The starting design is a 79-residue minibinder with three helices, set against integration host factor subunit beta, a subunit of a bacterial DNA-bending protein.

Target sequence: MNLRKEDIVRDIASETGLSMVETKAVVNAFMSKIIEGIRTGKRIELRGFGVFTSRMRKERVARNPKTGKKLNVPACMVPVFKPSKTLRKTVGSKH

Starting design: SPYEGMTLEEIAEMLEQARLDANEEAFDEAMRALEYLIENSESPLEKGAGIIVYLVFKEMSEEQFGAIAALEAEDEAEQ

Here is the predicted structure of the unmutated complex.
Amino acid sequence: MNLRKEDIVRDIASETGLSMVETKAVVNAFMSKIIEGIRTGKRIELRGFGVFTSRMRKERVARNPKTGKKLNVPACMVPVFKPSKTLRKTVGSKH
Amino acid sequence: SPYEGMTLEEIAEMLEQARLDANEEAFDEAMRALEYLIENSESPLEKGAGIIVYLVFKEMSEEQFGAIAALEAEDEAEQ
């Protein structure tokens, strides 16, 4: 299965009766708010679901596997998701 | 399925580590595990959370892995 945003938007529009244009705008705006929060080091809490935060991956040297040359891979913010206690307690646990 | 029994917490940790390591193969594997969880979970809450995580991580992964691929391509063109 490949989950695409367009498929999710279509399902939401169908279930709510909203237009595709309106639904896409709302979904895109929601996603943008979460991503911008992560990029700026904020904590984004979705009660009942979990929390998005971020960690810094430091700049490092890697090698191009085809040429063997060193590449300077820049630092970036890495998204982190922690599921809520409610979510972890309710489903997905094997013990 | 190799993904059966994996929790959203475990998958989220795999996604984080794959991005910290800049390991696209590990990231793709974790994303496949997440797809399996979303498809097979009996909990609407877990499905919804999984979908949000999937979309956010997929959107942000293009920044990281695309940039690395561009650096590699630029290096290869200089050879």

The binder's first helix lies along a target strand, with Leu8 and Ala12 against the target's Phe81, while its short second helix touches the target's N-terminus. The long third helix does two jobs. Its first half, including Ile52, Val56 and Met60, covers a hydrophobic surface formed by the target's Met31, Ile34, Ile35, Phe49 and Phe52. Its acidic end reaches an extended arm of the target, hydrogen bonding with Asn64 and Thr67 there.

All structures and binding effects described here come from computation, and none has been measured in a laboratory.

## Round 1: K58Y

K58Y is predicted to impair binding severely. The binder's Lys58, in the third helix, has no lasting contact with the target, yet with tyrosine there the complex has no reliable pose. The contacts do not explain this, though it shows that a position can matter without visibly holding the target. The starting design remains the running best.

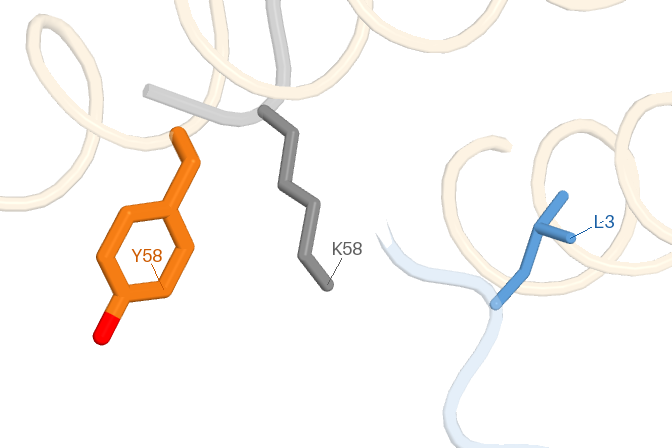
K58Y near the target's Leu3, with the old side chain in gray, the new one in orange and target residues in blue. Each close-up shows one of several predicted models, with close polar atoms joined by dashes; the text counts only contacts that most of the models share.

## Round 2: A22D and E78Q

With A22D and E78Q, the design ranks higher and becomes the running best. The binder's Ala22, in the loop after the first helix, only grazes the target's Arg57 and Arg60. Aspartate rests against Arg57 and forms salt bridges with both arginines, placing a negative charge beside a positive patch. Position 78, near the binder's C-terminus, makes no consistent contact as either glutamate or glutamine. The salt bridges are the likelier source of the gain, but neither mutation is tested alone, and both carry forward.

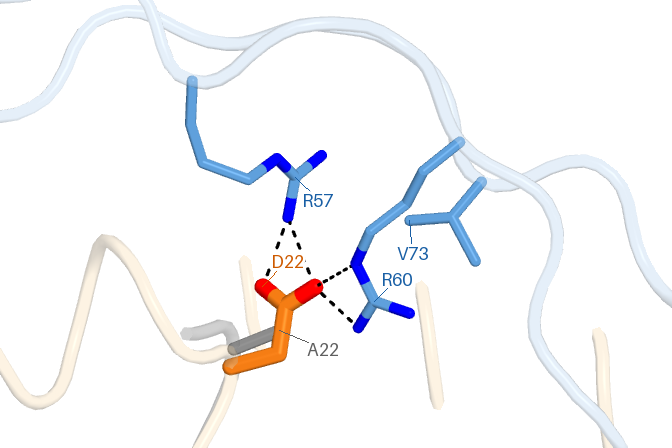
A22D with the target's Arg57, Arg60 and Val73.

## Round 3: K58H and E59D

The pair K58H and E59D ranks far below the running best and is dropped. Beforehand, the binder's Lys58 just brushes the target's Asn2, and its Glu59 lies against the target's Ile35. Afterward, the binder cannot be placed with confidence. Aspartate is shorter than glutamate and less favorable in a helix, which could contribute. However, this is also another replacement of Lys58 by a ring, and the two effects cannot be separated.

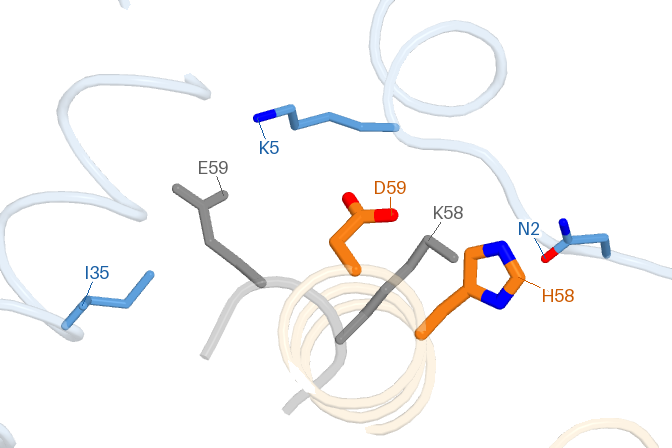
K58H and E59D, overlaid on the earlier design's pose, with the target's Asn2, Lys5 and Ile35.

## Round 4: L45Y and I52Y

Introducing L45Y and I52Y is predicted to weaken binding sharply, so the running best stands. The binder's Leu45, at the start of the third helix, touches the target's Leu87, while its Ile52 nestles among the target's Phe30, Phe49 and Phe52. The double mutant has no dependable pose. Position 52 is the more suspect, since a large ring with a polar hydroxyl may not fit among those phenylalanines, but this round alone cannot assign the blame.

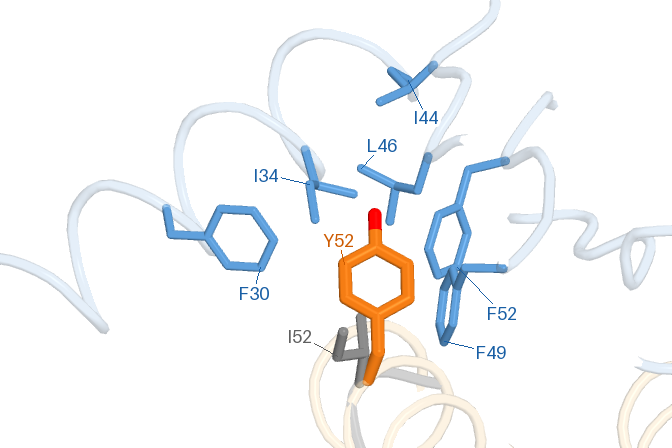
I52Y, overlaid on the earlier design's pose, with target residues including Phe30, Phe49 and Phe52.

## Round 5: L20K and D75N

L20K together with D75N ranks lower, and neither is kept. The binder's Leu20, at the end of the first helix, lies across the target's Arg55, Arg57 and Val78. Lysine hardly reaches the latter two and brings a positive charge to an already positive surface.

At the other end of the binder, Asp75 hydrogen bonds with the target's Asn64 and Thr67 and forms a salt bridge with its Lys69. Neutral asparagine keeps only a packing contact with Lys69. The binder's neighboring Glu76 also loses its hydrogen bond to Asn64 and its contact with the target's Lys66. Either set of losses could account for the decline.

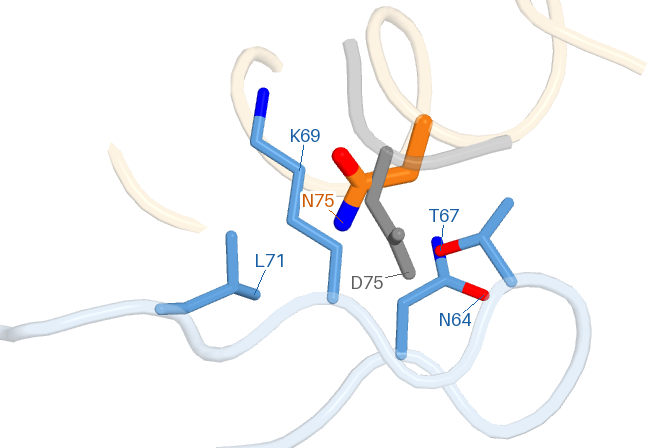
D75N with the target's Asn64, Thr67, Lys69 and Leu71.

## Round 6: E16T and I52L

E16T and I52L are predicted to improve binding, and this pair joins the running best. In the first helix, the binder's Glu16 has a salt bridge with the target's Arg55 and touches its Val80. Threonine trades these for a hydrogen bond to the backbone of the target's Pro79.

In the third helix, leucine at position 52 keeps contact with the target's Phe52 but meets Ile34 in place of Phe30 and Phe49. The binder's Leu55, Val56 and Asp75 give up some packing as well. A short hydrogen bond to the target's backbone may be worth more than a flexible salt bridge, and leucine suits a helix better than isoleucine does, but the credit cannot be divided.

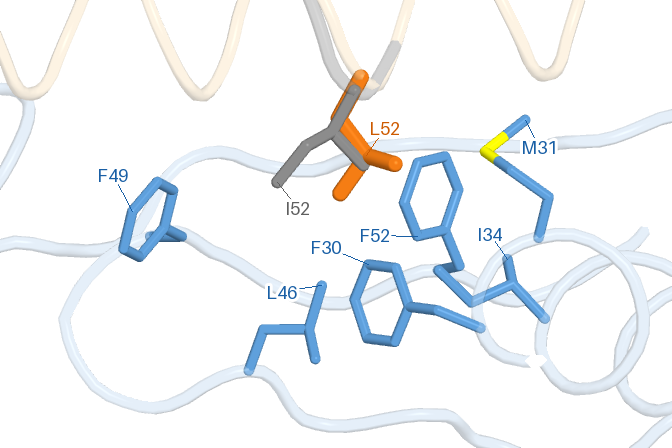
I52L with target residues including Phe30, Ile34, Phe49 and Phe52.

## Round 7: E63Q and E72Q

Combining E63Q and E72Q leaves the ranking about the same, and the running best is unchanged. Both positions lie in the third helix. The salt bridge from the binder's Glu63 to the target's Arg39 becomes a hydrogen bond. Gln72 reproduces what Glu72 does, with a backbone hydrogen bond to the target's Asn64 and packing on Asn64 and Leu71. Neither negative charge appears essential.

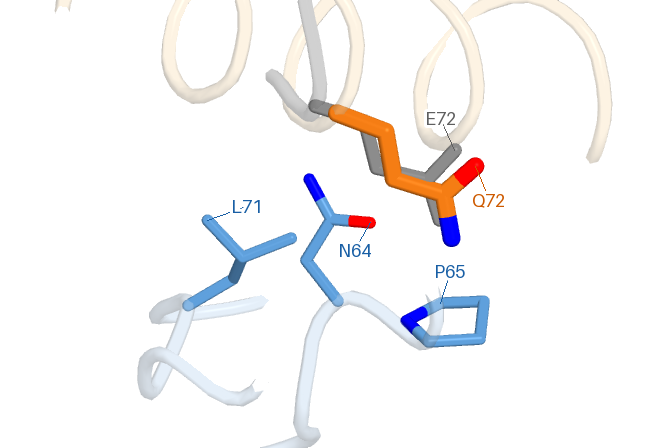
E72Q with the target's Asn64, Pro65 and Leu71.

## Round 8: L52M

L52M makes no clear difference to predicted binding, so leucine stays. Where the binder's Leu52 meets the target's Ile34 and Phe52, methionine reaches Phe30, Leu46, Phe49 and Phe52. This pocket seems to accept nonpolar, nonaromatic side chains of similar size in different arrangements, and touching more of it does not by itself raise the ranking.

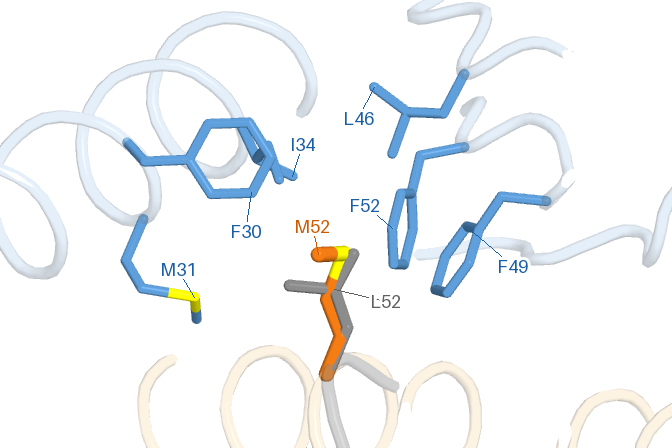
L52M with target residues including Phe30, Ile34, Leu46, Phe49 and Phe52.

## Round 9: Q79M

The Q79M variant ranks level with the running best and is not adopted. The binder's C-terminal residue rests on the target's Thr67 whether it is glutamine or methionine. Nearby, the binder's Asp75 gains a salt bridge with the target's Lys69, to no evident benefit. The chain end is probably too exposed to reward a more hydrophobic side chain.

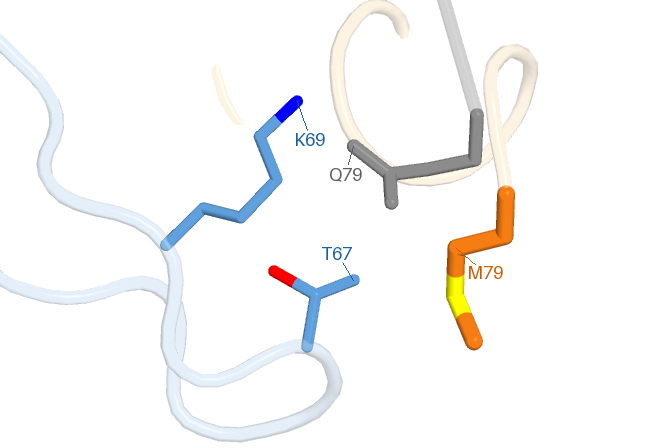
Q79M with the target's Thr67 and Lys69.

## Round 10: S43K and Y54I

Predicted binding holds steady with S43K and Y54I, and both are set aside. The binder's Ser43, in the loop before the third helix, skims the target's Thr90, and lysine likewise only skims Thr86 and Lys89. At binder position 54, isoleucine takes over tyrosine's contact with the target's Leu3, suggesting that the ring is not required. Elsewhere, small packing gains and losses seem to offset each other.

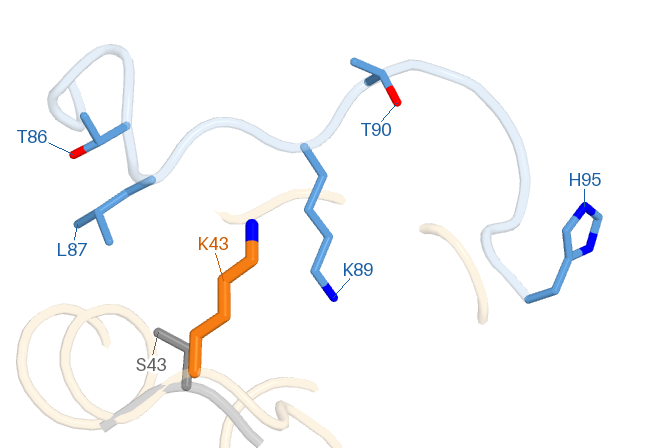
S43K with target residues including Thr86, Lys89 and Thr90.

## Round 11: L8W

L8W ranks about equal to the running best, which keeps its leucine. The binder's Leu8, early in the first helix, sits on the target's Phe81 and Pro83. Tryptophan retains both and extends to Leu87, while the binder's Glu9 shifts from Pro83 to the target's Arg88. There is apparently room for a large ring here, but no predicted advantage in filling it.

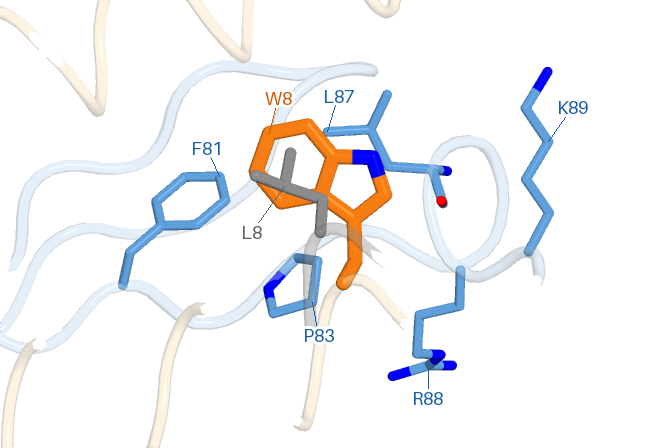
L8W with target residues including Phe81, Pro83, Leu87 and Arg88.

## Round 12: Q17R and E72G

Q17R with E72G produces no appreciable change in rank and is not carried forward. The binder's Gln17, in the first helix, has only a glancing contact with the target's Arg55, and arginine puts a like charge close to it. Glycine at binder position 72 loses the packing on the target's Asn64 and Leu71 but preserves the backbone hydrogen bond to Asn64. The binder's Asp75 also loses its own hydrogen bond to Asn64. Taken with round 7, this suggests that the side chain at position 72 contributes little.

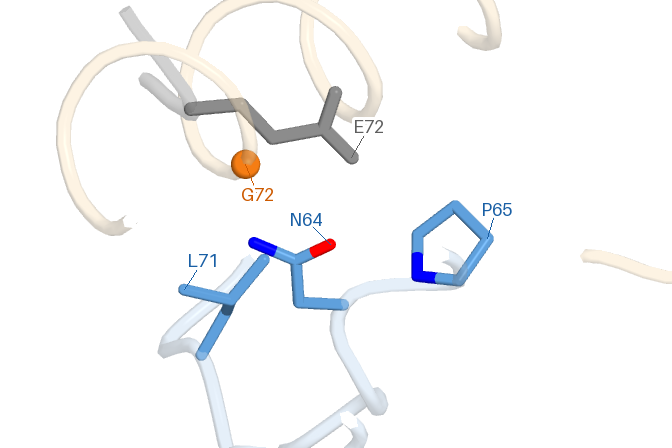
E72G with the target's Asn64, Pro65 and Leu71.

## Round 13: E39Y and L45Y

The mutations E39Y and L45Y are predicted neither to strengthen nor to weaken binding, and the running best stays. In the second helix, tyrosine at position 39 loses glutamate's contact with the target's Met1. The binder's Tyr45 lies on the target's Gly48 and Phe49, where Leu45 touches Phe49 and Leu87. Since tyrosine is tolerated at 45, I52Y becomes the likelier cause of the collapse in round 4, although the surrounding sequence now differs.

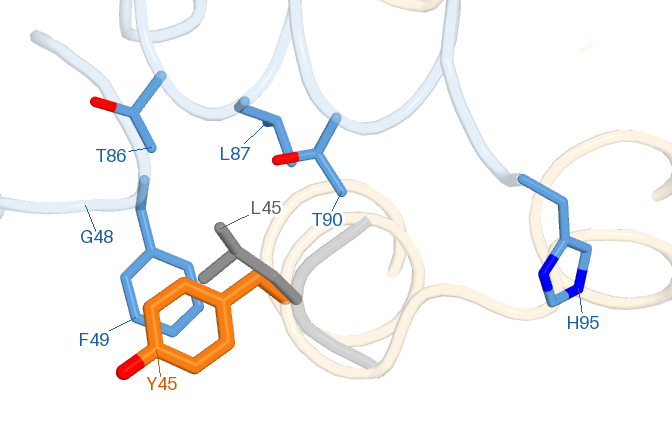
L45Y with target residues including Gly48, Phe49 and Leu87.

## Round 14: E63K

E63K leaves predicted binding essentially unchanged and is not kept. Reversing the charge removes the binder's salt bridge with the target's Arg39, and lysine finds no lasting partner. Meanwhile, the binder's Arg19 regains a backbone hydrogen bond with the target's Arg57. As in round 7, the bridge to Arg39 looks dispensable, perhaps because a long side chain here can turn toward solvent.

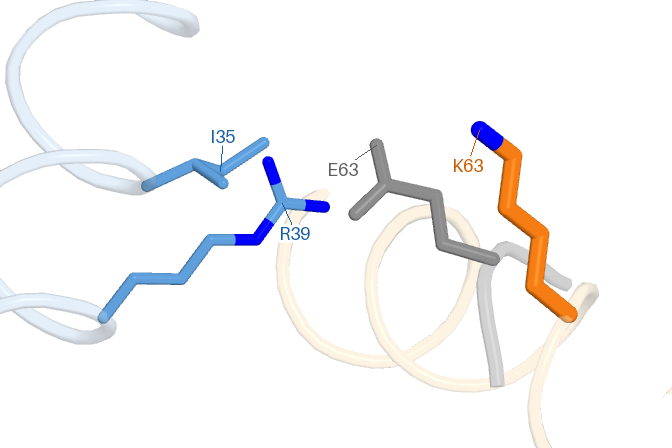
E63K with the target's Ile35 and Arg39.

## Round 15: E9K

With E9K, the design ranks much as before, so glutamate remains. Both side chains at this first-helix position pack against the target's Pro83, probably through their nonpolar stems. The salt bridge from Glu9 to the target's Arg88, present in the starting design, is already absent from the running best, which may be why reversing the charge costs so little.

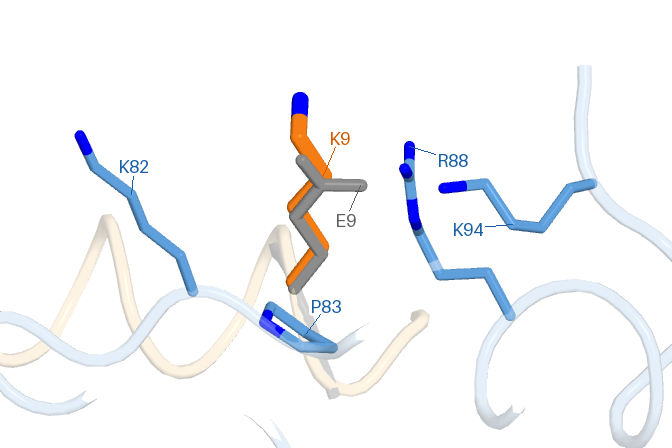
E9K with the target's Lys82, Pro83, Arg88 and Lys94.

## Round 16: R19A

R19A is predicted to strengthen binding and becomes part of the running best. The binder's Arg19, late in the first helix, packs against the target's Val78, and alanine keeps that contact with just a methyl group. Elsewhere, the binder's Asp75 regains contact with the target's Thr67, and its Leu8 slips off the target's Pro83. Those same shifts occur in rounds 8 and 14 without benefit, so the contacts do not explain the gain. Plausibly, alanine supports the helix while removing a positive charge from the vicinity of the target's arginines.

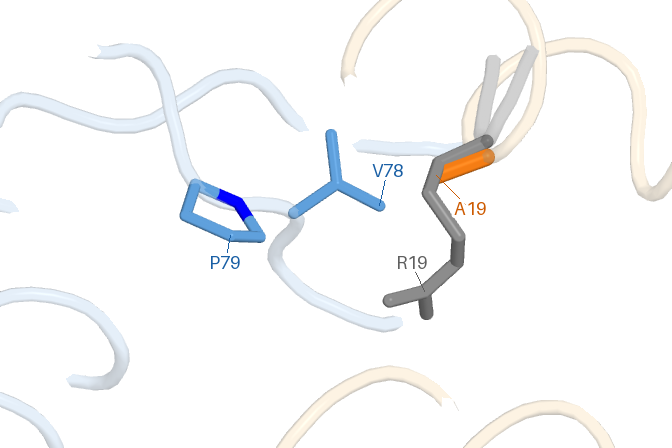
R19A with the target's Val78 and Pro79.

## Round 17: V56E

V56E ranks far lower and is discarded. The binder's Val56 sits on the hydrophobic face of the third helix, against the target's Phe52. With glutamate there, no trustworthy pose emerges. The likely reason is that binding would bury a carboxylate among nonpolar side chains, stripping it of water without offering a charged partner.

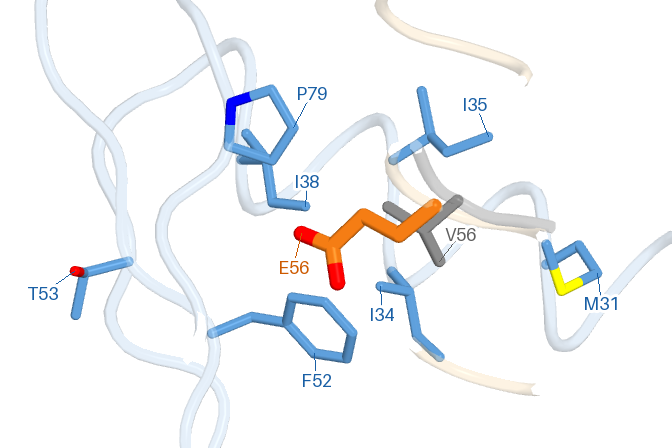
V56E, overlaid on the earlier design's pose, with target residues including Met31, Ile34, Ile35 and Phe52.

## What the predictions favor

The best design overall comes from round 16 and carries E16T, A19 in place of arginine (R19A), A22D, I52L and E78Q. It ranks far above the starting design, and its predicted interface is confident.

Final design: SPYEGMTLEEIAEMLTQAALDDNEEAFDEAMRALEYLIENSESPLEKGAGILVYLVFKEMSEEQFGAIAALEAEDEAQQ

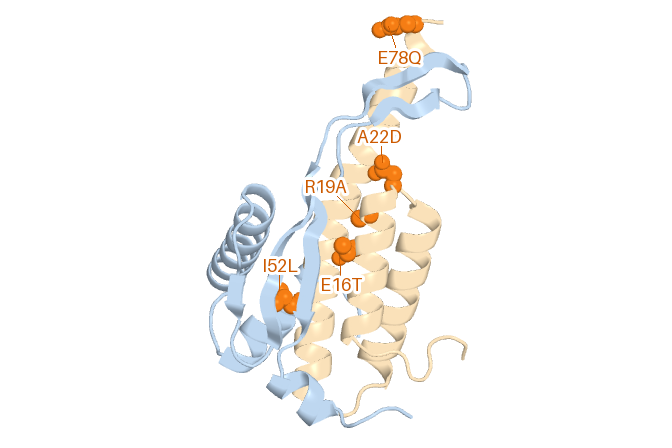
The whole final complex, with the target in pale blue, the binder in pale orange and side chains that differ from the start as orange spheres.

The predictions favor a nonpolar face on the binder's third helix, where Leu52, Leu55, Val56 and Met60 cover the target's Met31, Ile34, Ile35 and Phe52. Leucine and methionine serve equally at position 52, while tyrosine there is suspect and glutamate at 56 should be avoided. Lys58 is best retained, since both variants that replace it with a ring lose their pose, for reasons that remain unclear.

Along the first helix, the favored binder side chains are a small alanine at 19, against the target's Val78, and a threonine at 16 that hydrogen bonds to the backbone of the target's Pro79. Only the alanine is supported by a single mutation. Position 8 takes either leucine or tryptophan against the target's Phe81.

Acidic residues appear most useful where the binder's Asp22 meets the target's Arg57 and Arg60, and where its Asp75 meets the arm around the target's Asn64 and Thr67. The evidence for both comes from paired mutations, as does the case for keeping a hydrophobic Leu20 rather than a lysine. Charge matters little at binder positions 9, 63 and 72, and more hydrophobic or bulkier side chains at 8, 45 and 79 bring no predicted gain.